Designing a nanobody against a Hymenobacter DUF3630 protein

The target, a DUF3630 domain-containing protein from Hymenobacter, had this sequence: MVKINRVNGYNELIIDDNCDYSFFYSTADKLETRFNVAFINKLDGLDTLYWIFRYEGALFVLHYNIYLGVSVYPANLEKATDRENHLLNDIANWWQTN

The starting nanobody had this sequence: QVQLQESGGGLVQPGGSLRLSCAASGTIISSSDMGWYRQAPGKERELVASIFPPGRTYYAESVEGRFTISRDNVKNTLYLQMNSLKPEDTAMYYCRDQLTESWGQGTQVTVSS

The two are predicted to dock like this:
């Protein structure tokens, strides 16, 4: 079940907080092929993955952490604008109906 | 070049408290997955607590409710507040930047009566 969380002054869309790398890659594929975004930067660590994509002129991180699961948040972090935080709702609504 | 320097360890009696610090340079801790790990003699290194950019945290079951991970973005410093310390918490404690796979040198925590 997806949900939006706000702990550090900007929104985080939690897609699945108990999953593995396989789920991250299927999530990335779904965003790319069905939500029609492109990943412009991919940073792969041992326990974490950071893949940046553009949506409606803003940058978002698709994030995986072995302990925290898969989520999406604005690449601007605490400097995220109201618009960037609102766009995350669009992604959440899309995810819930697809 | 990422550098992580832990401090704040020491000898403390059971039930006591310590606050560990990890000063970072060459990385911005608020944009990375950061964690505290520990290794007791003869044991494998284990995760204690982690925090990632949105501020969501994870705690090992053995420390949940007693330890708190936090960060100060102005000082670029990661913290571990350890309360209600037990002899089982005795270990070398390490700070890790999970994105860059950088580790500090460690700070010793010894809980003994």
């Amino acid at each position: 079940m997806v949900k939006i969380n706000r702990v550090n002054g900007y929104n985080e869309l939690i897609i699945d907080d108990n999953c593995d790398y396989s789920f991250f890659y299927s999530t990335a594929d779904k965003l790319e092929t069905r939500f029609n975004v492109a990943f412009i930067n991919k940073l792969d660590g041992l326990d974490t993955l950071y893949w940046i994509f553009r949506y409606e002129g803003a940058l978002f991180v698709l994030h995986y952490n072995i302990y925290l699961g898969v989520s999406v948040y604005p690449a601007n972090l605490e400097k995220a604008t109201d618009r960037e935080n609102h766009l995350l709702n669009d992604i959440a609504n899309w995810w819930q109906t697809n | 070049q990422v550098q992580l320097q832990e401090s704040g360890g020491g000898l403390v009696q059971p039930g006591g408290s310590l606050r560990l610090s990890c000063a970072a340079s060459g990385t911005i801790i608020s944009s990375s997955d950061m964690g505290w790990y520990r290794q007791a003699p003869g044991k494998e290194r284990e995760l204690v607590a982690s925090i990632f950019p949105p501020g969501r945290t994870y705690y090992a079951e053995s420390v949940e409710g007693r330890f708190t991970i936090s960060r100060d973005n102005v000082k670029n410093t990661l913290y571990l507040q350890m309360n209600s310390l037990k002899p089982e918490d005795t270990a070398m404690y390490y700070c890790r930047d999970q994105l860059t796979e950088s580790w500090g040198q460690g700070t010793q925590v010894t809980v003994s009566s």

Residues are numbered sequentially along each chain, not by an antibody scheme. All structures and binding outcomes here were computed, and none was measured.

The site spanned several target strands and adjoining loops. In the starting model, the binder's D33, in CDR1, hydrogen-bonded to target T48, Y50, H63 and N65. CDR2 lay against target N8, Y10, E12, I14, Y67, L68 and Y73, and framework L47 also touched that Y67. CDR3 met target L43, L46, T48 and Y50, and its R96 formed a salt bridge with target D47.

The first candidate carried R56E, in CDR2, and its complex was predicted to be less stable than the starting one. Arginine had formed a salt bridge with target E12, packed on I14 and L68, and hydrogen-bonded to the L68 backbone. Glutamate kept only the L68 packing and put a negative charge beside E12, probably turning attraction into repulsion. The starting design stayed.

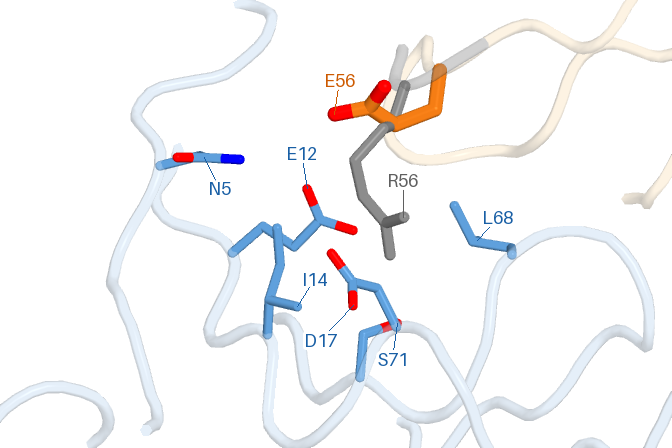
R56E near target E12, I14 and L68, with the old side chain gray, the new one orange and target residues blue, as in all close-ups. In every panel, a dashed line is a polar contact in that particular model; the text counts only contacts that most of the models share.

D33T, in CDR1, appeared in the model to impair binding severely. Aspartate had hydrogen-bonded to four target side chains, whereas the threonine variant could not be placed reliably on the target. A neutral hydroxyl presumably could not replace a carboxylate accepting several hydrogen bonds.

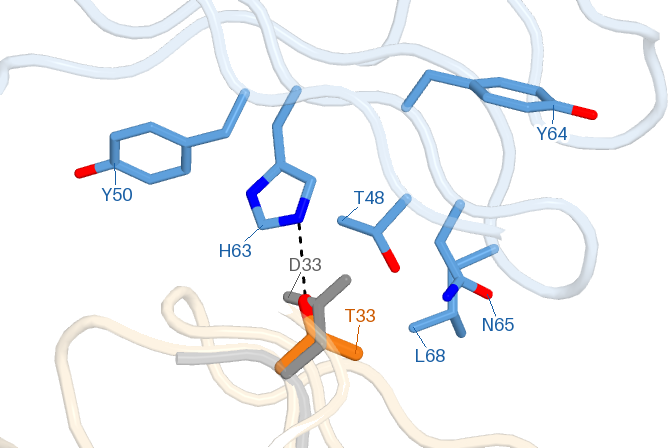
D33T with target T48, Y50, H63 and N65.

For S31V, also in CDR1, the model output was impaired binding. Serine and valine both only grazed target Y50 and L77, so local contacts did not explain the result, although binder P53 and P54 lost their backbone hydrogen bonds to target N8.

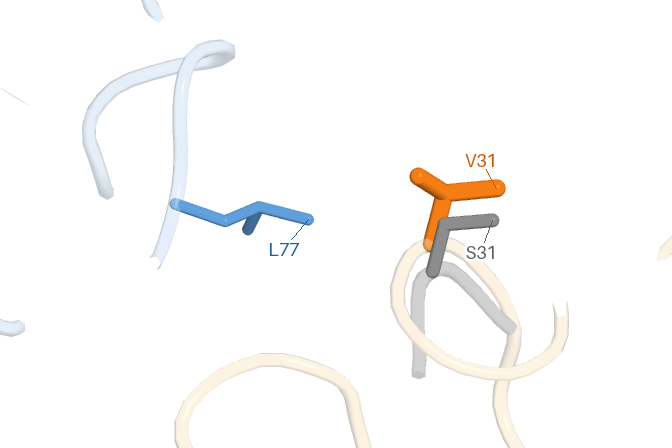
S31V beside target L77.

Q98M and E101F, placed together in CDR3, shifted predicted binding favorably. Glutamine had made only glancing contacts, while methionine packed on target D47 and Y67. Phenylalanine kept the glutamate's contact with target L46 and removed a negative charge near D47. Better packing, less repulsion or both could have helped, since neither mutation was tried alone. This pair was carried forward in the best design so far.

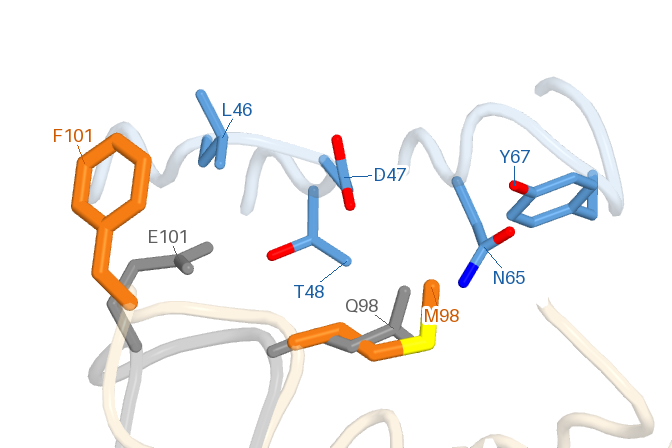
Q98M and E101F with target L46, D47 and Y67.

The P54T variant, altered in CDR2, was predicted to bind much worse. Proline had packed on target Y10, E12 and Y73 and shared a backbone hydrogen bond with N8. Threonine gained a hydrogen bond to E12 but lost N8 and Y10. Proline's ring restricts the backbone, and it may have held this loop in a shape that fitted the target.

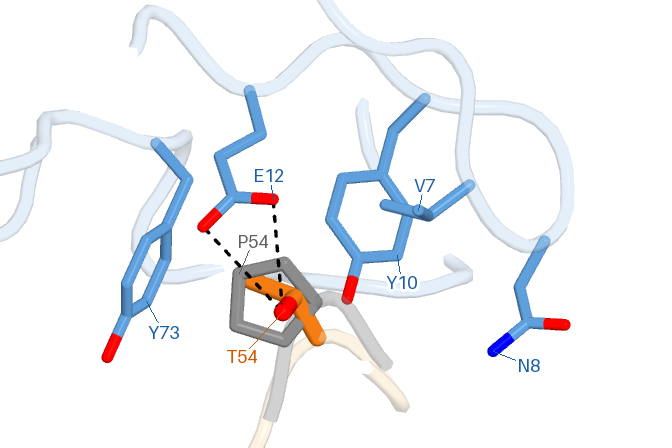
P54T among target N8, Y10, E12 and Y73.

Against the target, the S50F form performed far worse in the model than the best design so far. This CDR2 serine had only brushed target Y67 and L68. Phenylalanine packed on target N65 and L68, but binder Y58 lost its own contact with L68, suggesting that the ring crowded an existing arrangement.

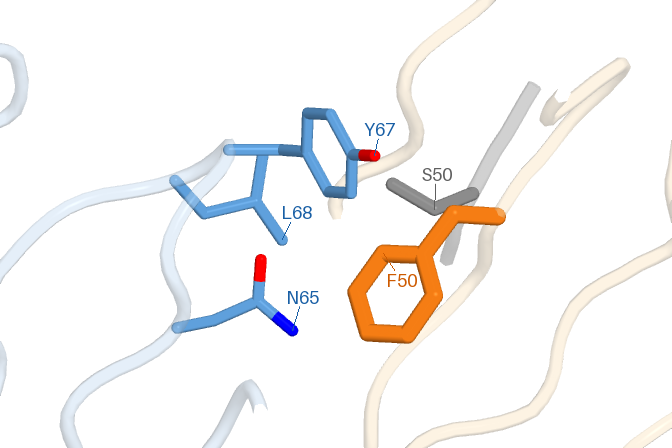
S50F near target N65, Y67 and L68.

Following S30I in CDR1 and P54L in CDR2, the modelled complex was less stable. Position 30 remained peripheral, just reaching target L77. Leucine retained the proline's packing partners and a hydrogen bond to target N8, and added V7. Lost loop rigidity was again a plausible cost, but the two mutations' effects could not be separated.

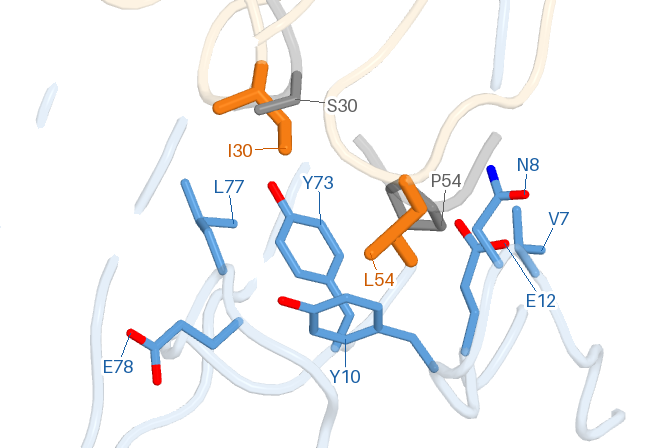
P54L and S30I with target V7, N8, Y10, Y73 and L77.

L99R, in CDR3, appeared to impair predicted binding. Arginine packed on target L43 and Y50 just as leucine had. It brought a charge to a largely hydrophobic patch without gaining a salt bridge, so the cost may have come from shedding its bound water.

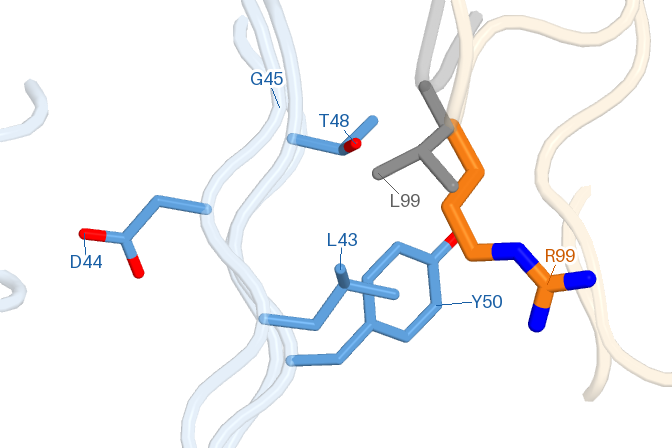
L99R beside target L43 and Y50.

For L99F, the model output was improved binding. Phenylalanine kept target L43 and Y50, extended the packing to D44 and G45, and made a backbone hydrogen bond with L46. Binder M98 gained another with target D47. The broad, uncharged ring seemed to seat CDR3 more closely along this target loop, and L99F joined the best design so far.

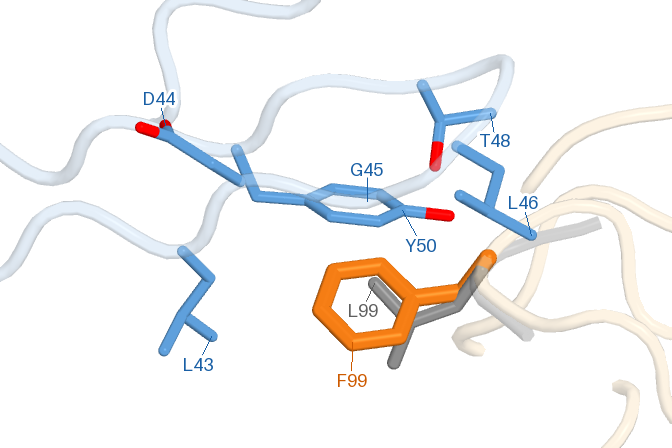
L99F with target L43, D44, G45, L46 and Y50.

P54T, now placed in this updated design, shifted predicted binding very unfavorably. Threonine kept all three of the proline's packing partners this time and hydrogen-bonded to target E12, but the backbone bond with target N8 again disappeared. This pointed to loop geometry mattering more than an added polar contact.

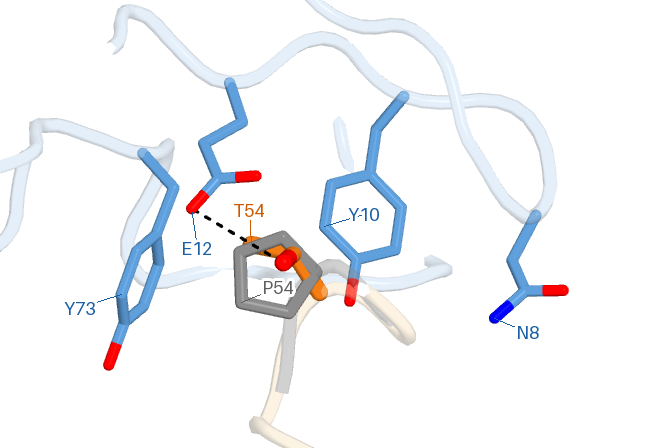
P54T in the updated design, with target N8, Y10, E12 and Y73.

The G55Y variant, changed at the next CDR2 position, was expected to bind much worse. Glycine had hardly met target V7 and N8, whereas tyrosine packed on both and on Y10, and hydrogen-bonded to N8. Meanwhile binder F52 lost target E12, H63 and Y73. Glycine allows backbone angles that other residues resist, so the tyrosine may have distorted the turn.

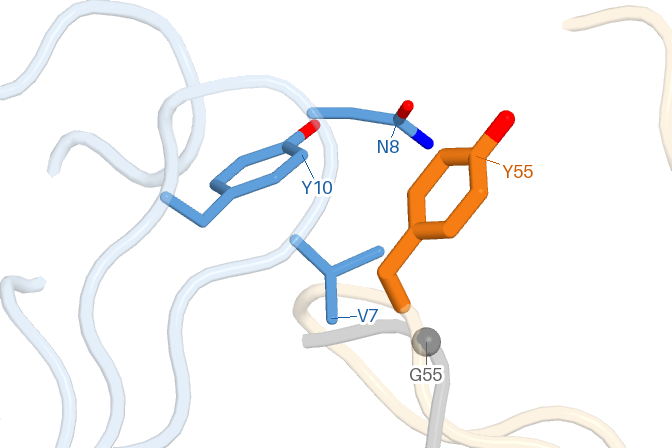
G55Y beside target V7, N8 and Y10.

The form combining R56Q with F99L performed far worse, by prediction, than the best design so far. Glutamine replaced the salt bridge to target E12 with a hydrogen bond, and lost the I14 contact and the bond to the L68 backbone. Leucine packed only on target G45 and T48, without the backbone bond to L46. Since leucine had already fared worse than phenylalanine here, the drop could not be assigned to R56Q alone.

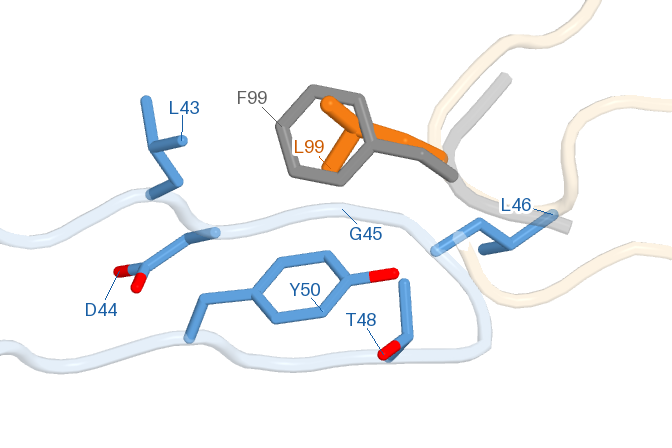
F99L with target L43, G45, L46, T48 and Y50.

Following S31E, the computed complex was about equally stable. Glutamate packed on target L77, which serine had only skimmed, but found no charged partner. This edge contact apparently added little, and the mutation was not kept.

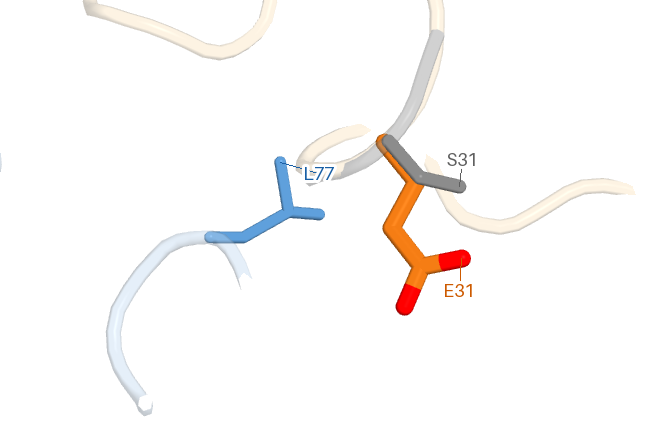
S31E next to target L77.

S31Y and M98Y together appeared to impair modelled binding greatly. Serine had been marginal, while methionine had packed on target D47 and Y67 and bonded to the D47 backbone. No dependable complex emerged with the two tyrosines. Either ring might have been too bulky, but there were no contacts to show which.

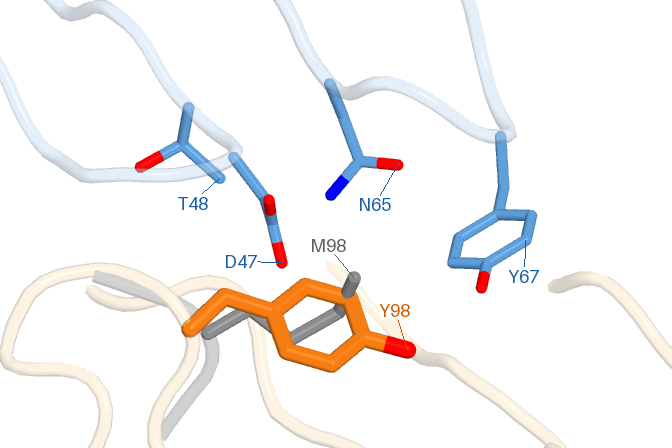
M98Y with target D47, T48, N65 and Y67.

For P54G, the model output was greatly impaired binding. Glycine made a backbone hydrogen bond to target Y10 but gave up all the proline's packing, and both it and binder P53 lost their bonds to target N8. A smaller surface and a looser loop probably both contributed.

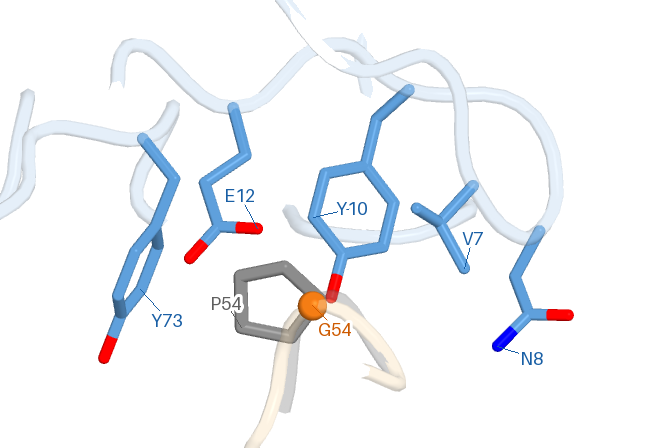
P54G among target N8, Y10, E12 and Y73.

P53V and G55D, placed together in the best design so far, shifted predicted binding sharply for the worse. P53 had packed on target Y73 and hydrogen-bonded through its backbone to N8 and Y10, while G55 had lain lightly against V7 and N8. The model found no convincing arrangement for this candidate. Either replacement could have upset the CDR2 turn.

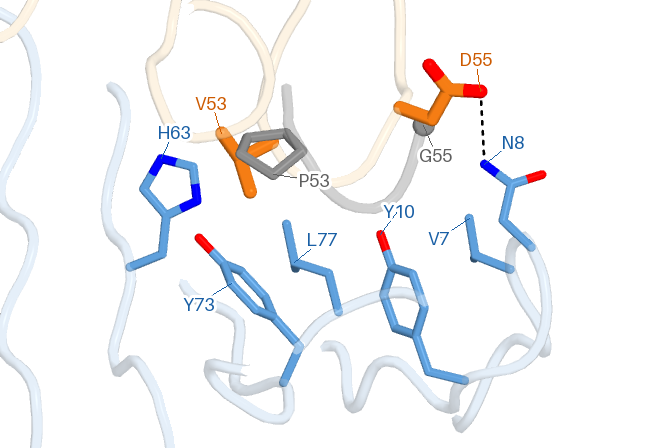
P53V and G55D with target V7, N8, Y10 and Y73.

The F52I variant, another CDR2 change, was predicted to bind better. Phenylalanine had packed on target E12, H63, L68 and Y73. Isoleucine kept H63 and L68, left the other two and reached N65, while binder D33 gained packing on target Y50. The smaller, branched side chain may have fitted more comfortably beside the target residues that D33 also engaged. F52I was carried forward.

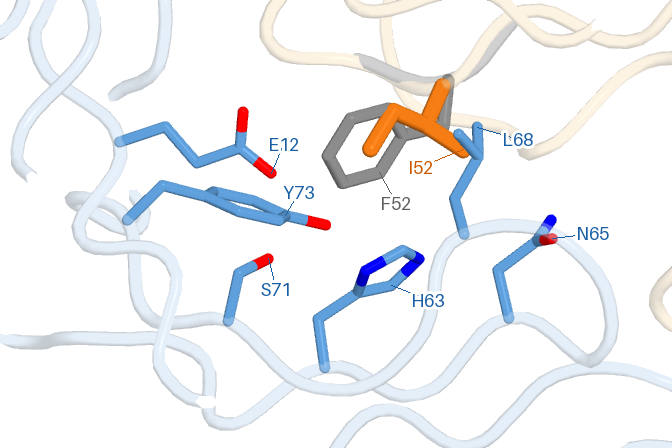
F52I among target E12, H63, N65, L68 and Y73.

Against the target, the form with P53Y and R56Y performed far worse in the calculation than the best design so far. The mutations removed both a proline that bonded to target N8 and Y10 and the arginine that paired with target E12. No trustworthy binding geometry resulted, so the responsibility could not be divided.

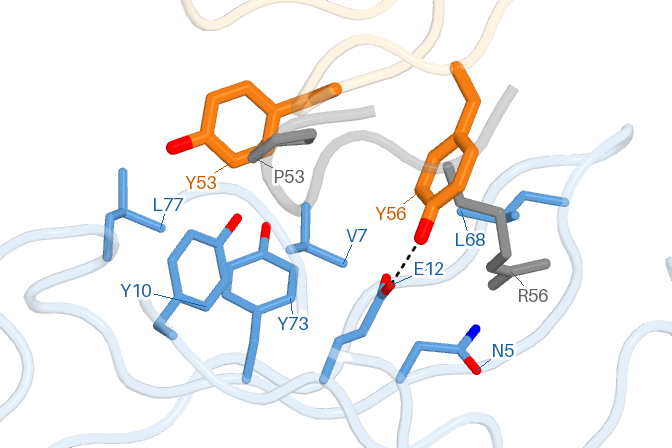
R56Y and P53Y with target Y10, E12, L68 and Y73.

Following S50H, the predicted complex was less stable. Serine had scarcely reached target N65, whereas histidine hydrogen-bonded to it and packed on Y67. However, binder M98 lost target Y67, and binder D33 lost its packing on target Y50. As with phenylalanine at this position, a ring seemed to gain contacts at its neighbors' expense, and serine was retained.

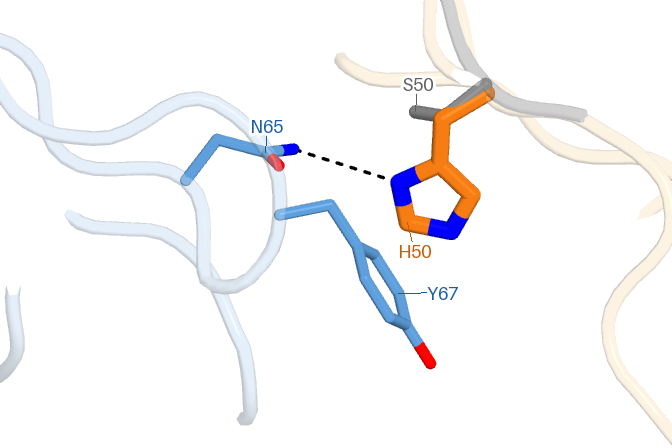
S50H beside target N65 and Y67.

The best design overall carried F52I, Q98M, L99F and E101F. It was predicted to bind far better than the starting design, with a confidently modelled interface. Its sequence was: QVQLQESGGGLVQPGGSLRLSCAASGTIISSSDMGWYRQAPGKERELVASIIPPGRTYYAESVEGRFTISRDNVKNTLYLQMNSLKPEDTAMYYCRDMFTFSWGQGTQVTVSS

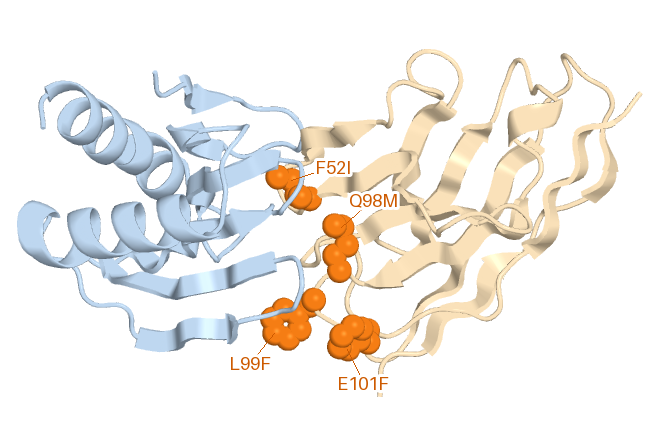
The final complex, with the target pale blue, the binder pale orange and the side chains that differ from the start as orange spheres.

For this target, the predictions favored two charged anchors on the binder: aspartate at 33, hydrogen-bonding to target Y50, H63 and N65, and arginine at 56, pairing with target E12. In CDR2 they favored isoleucine over phenylalanine at 52, a small serine at 50, and an intact P53, P54 and G55 turn against target N8, Y10 and Y73, although P53 was never changed alone. In CDR3 they favored phenylalanine at 99, against target L43 and Y50, and methionine at 98 with phenylalanine at 101 as a pair. Binder L47 and Y58 on target Y67, and binder R96 on target D47, also carried the interface but went untested.

The predictions weighed against a negative charge at binder position 56, a positive charge at 99, rings at 50 or 55, and every replacement tried for D33 or P54. Mutations at the peripheral positions 30 and 31 brought no predicted gain, and new contacts were a poor guide when they came at the cost of existing ones.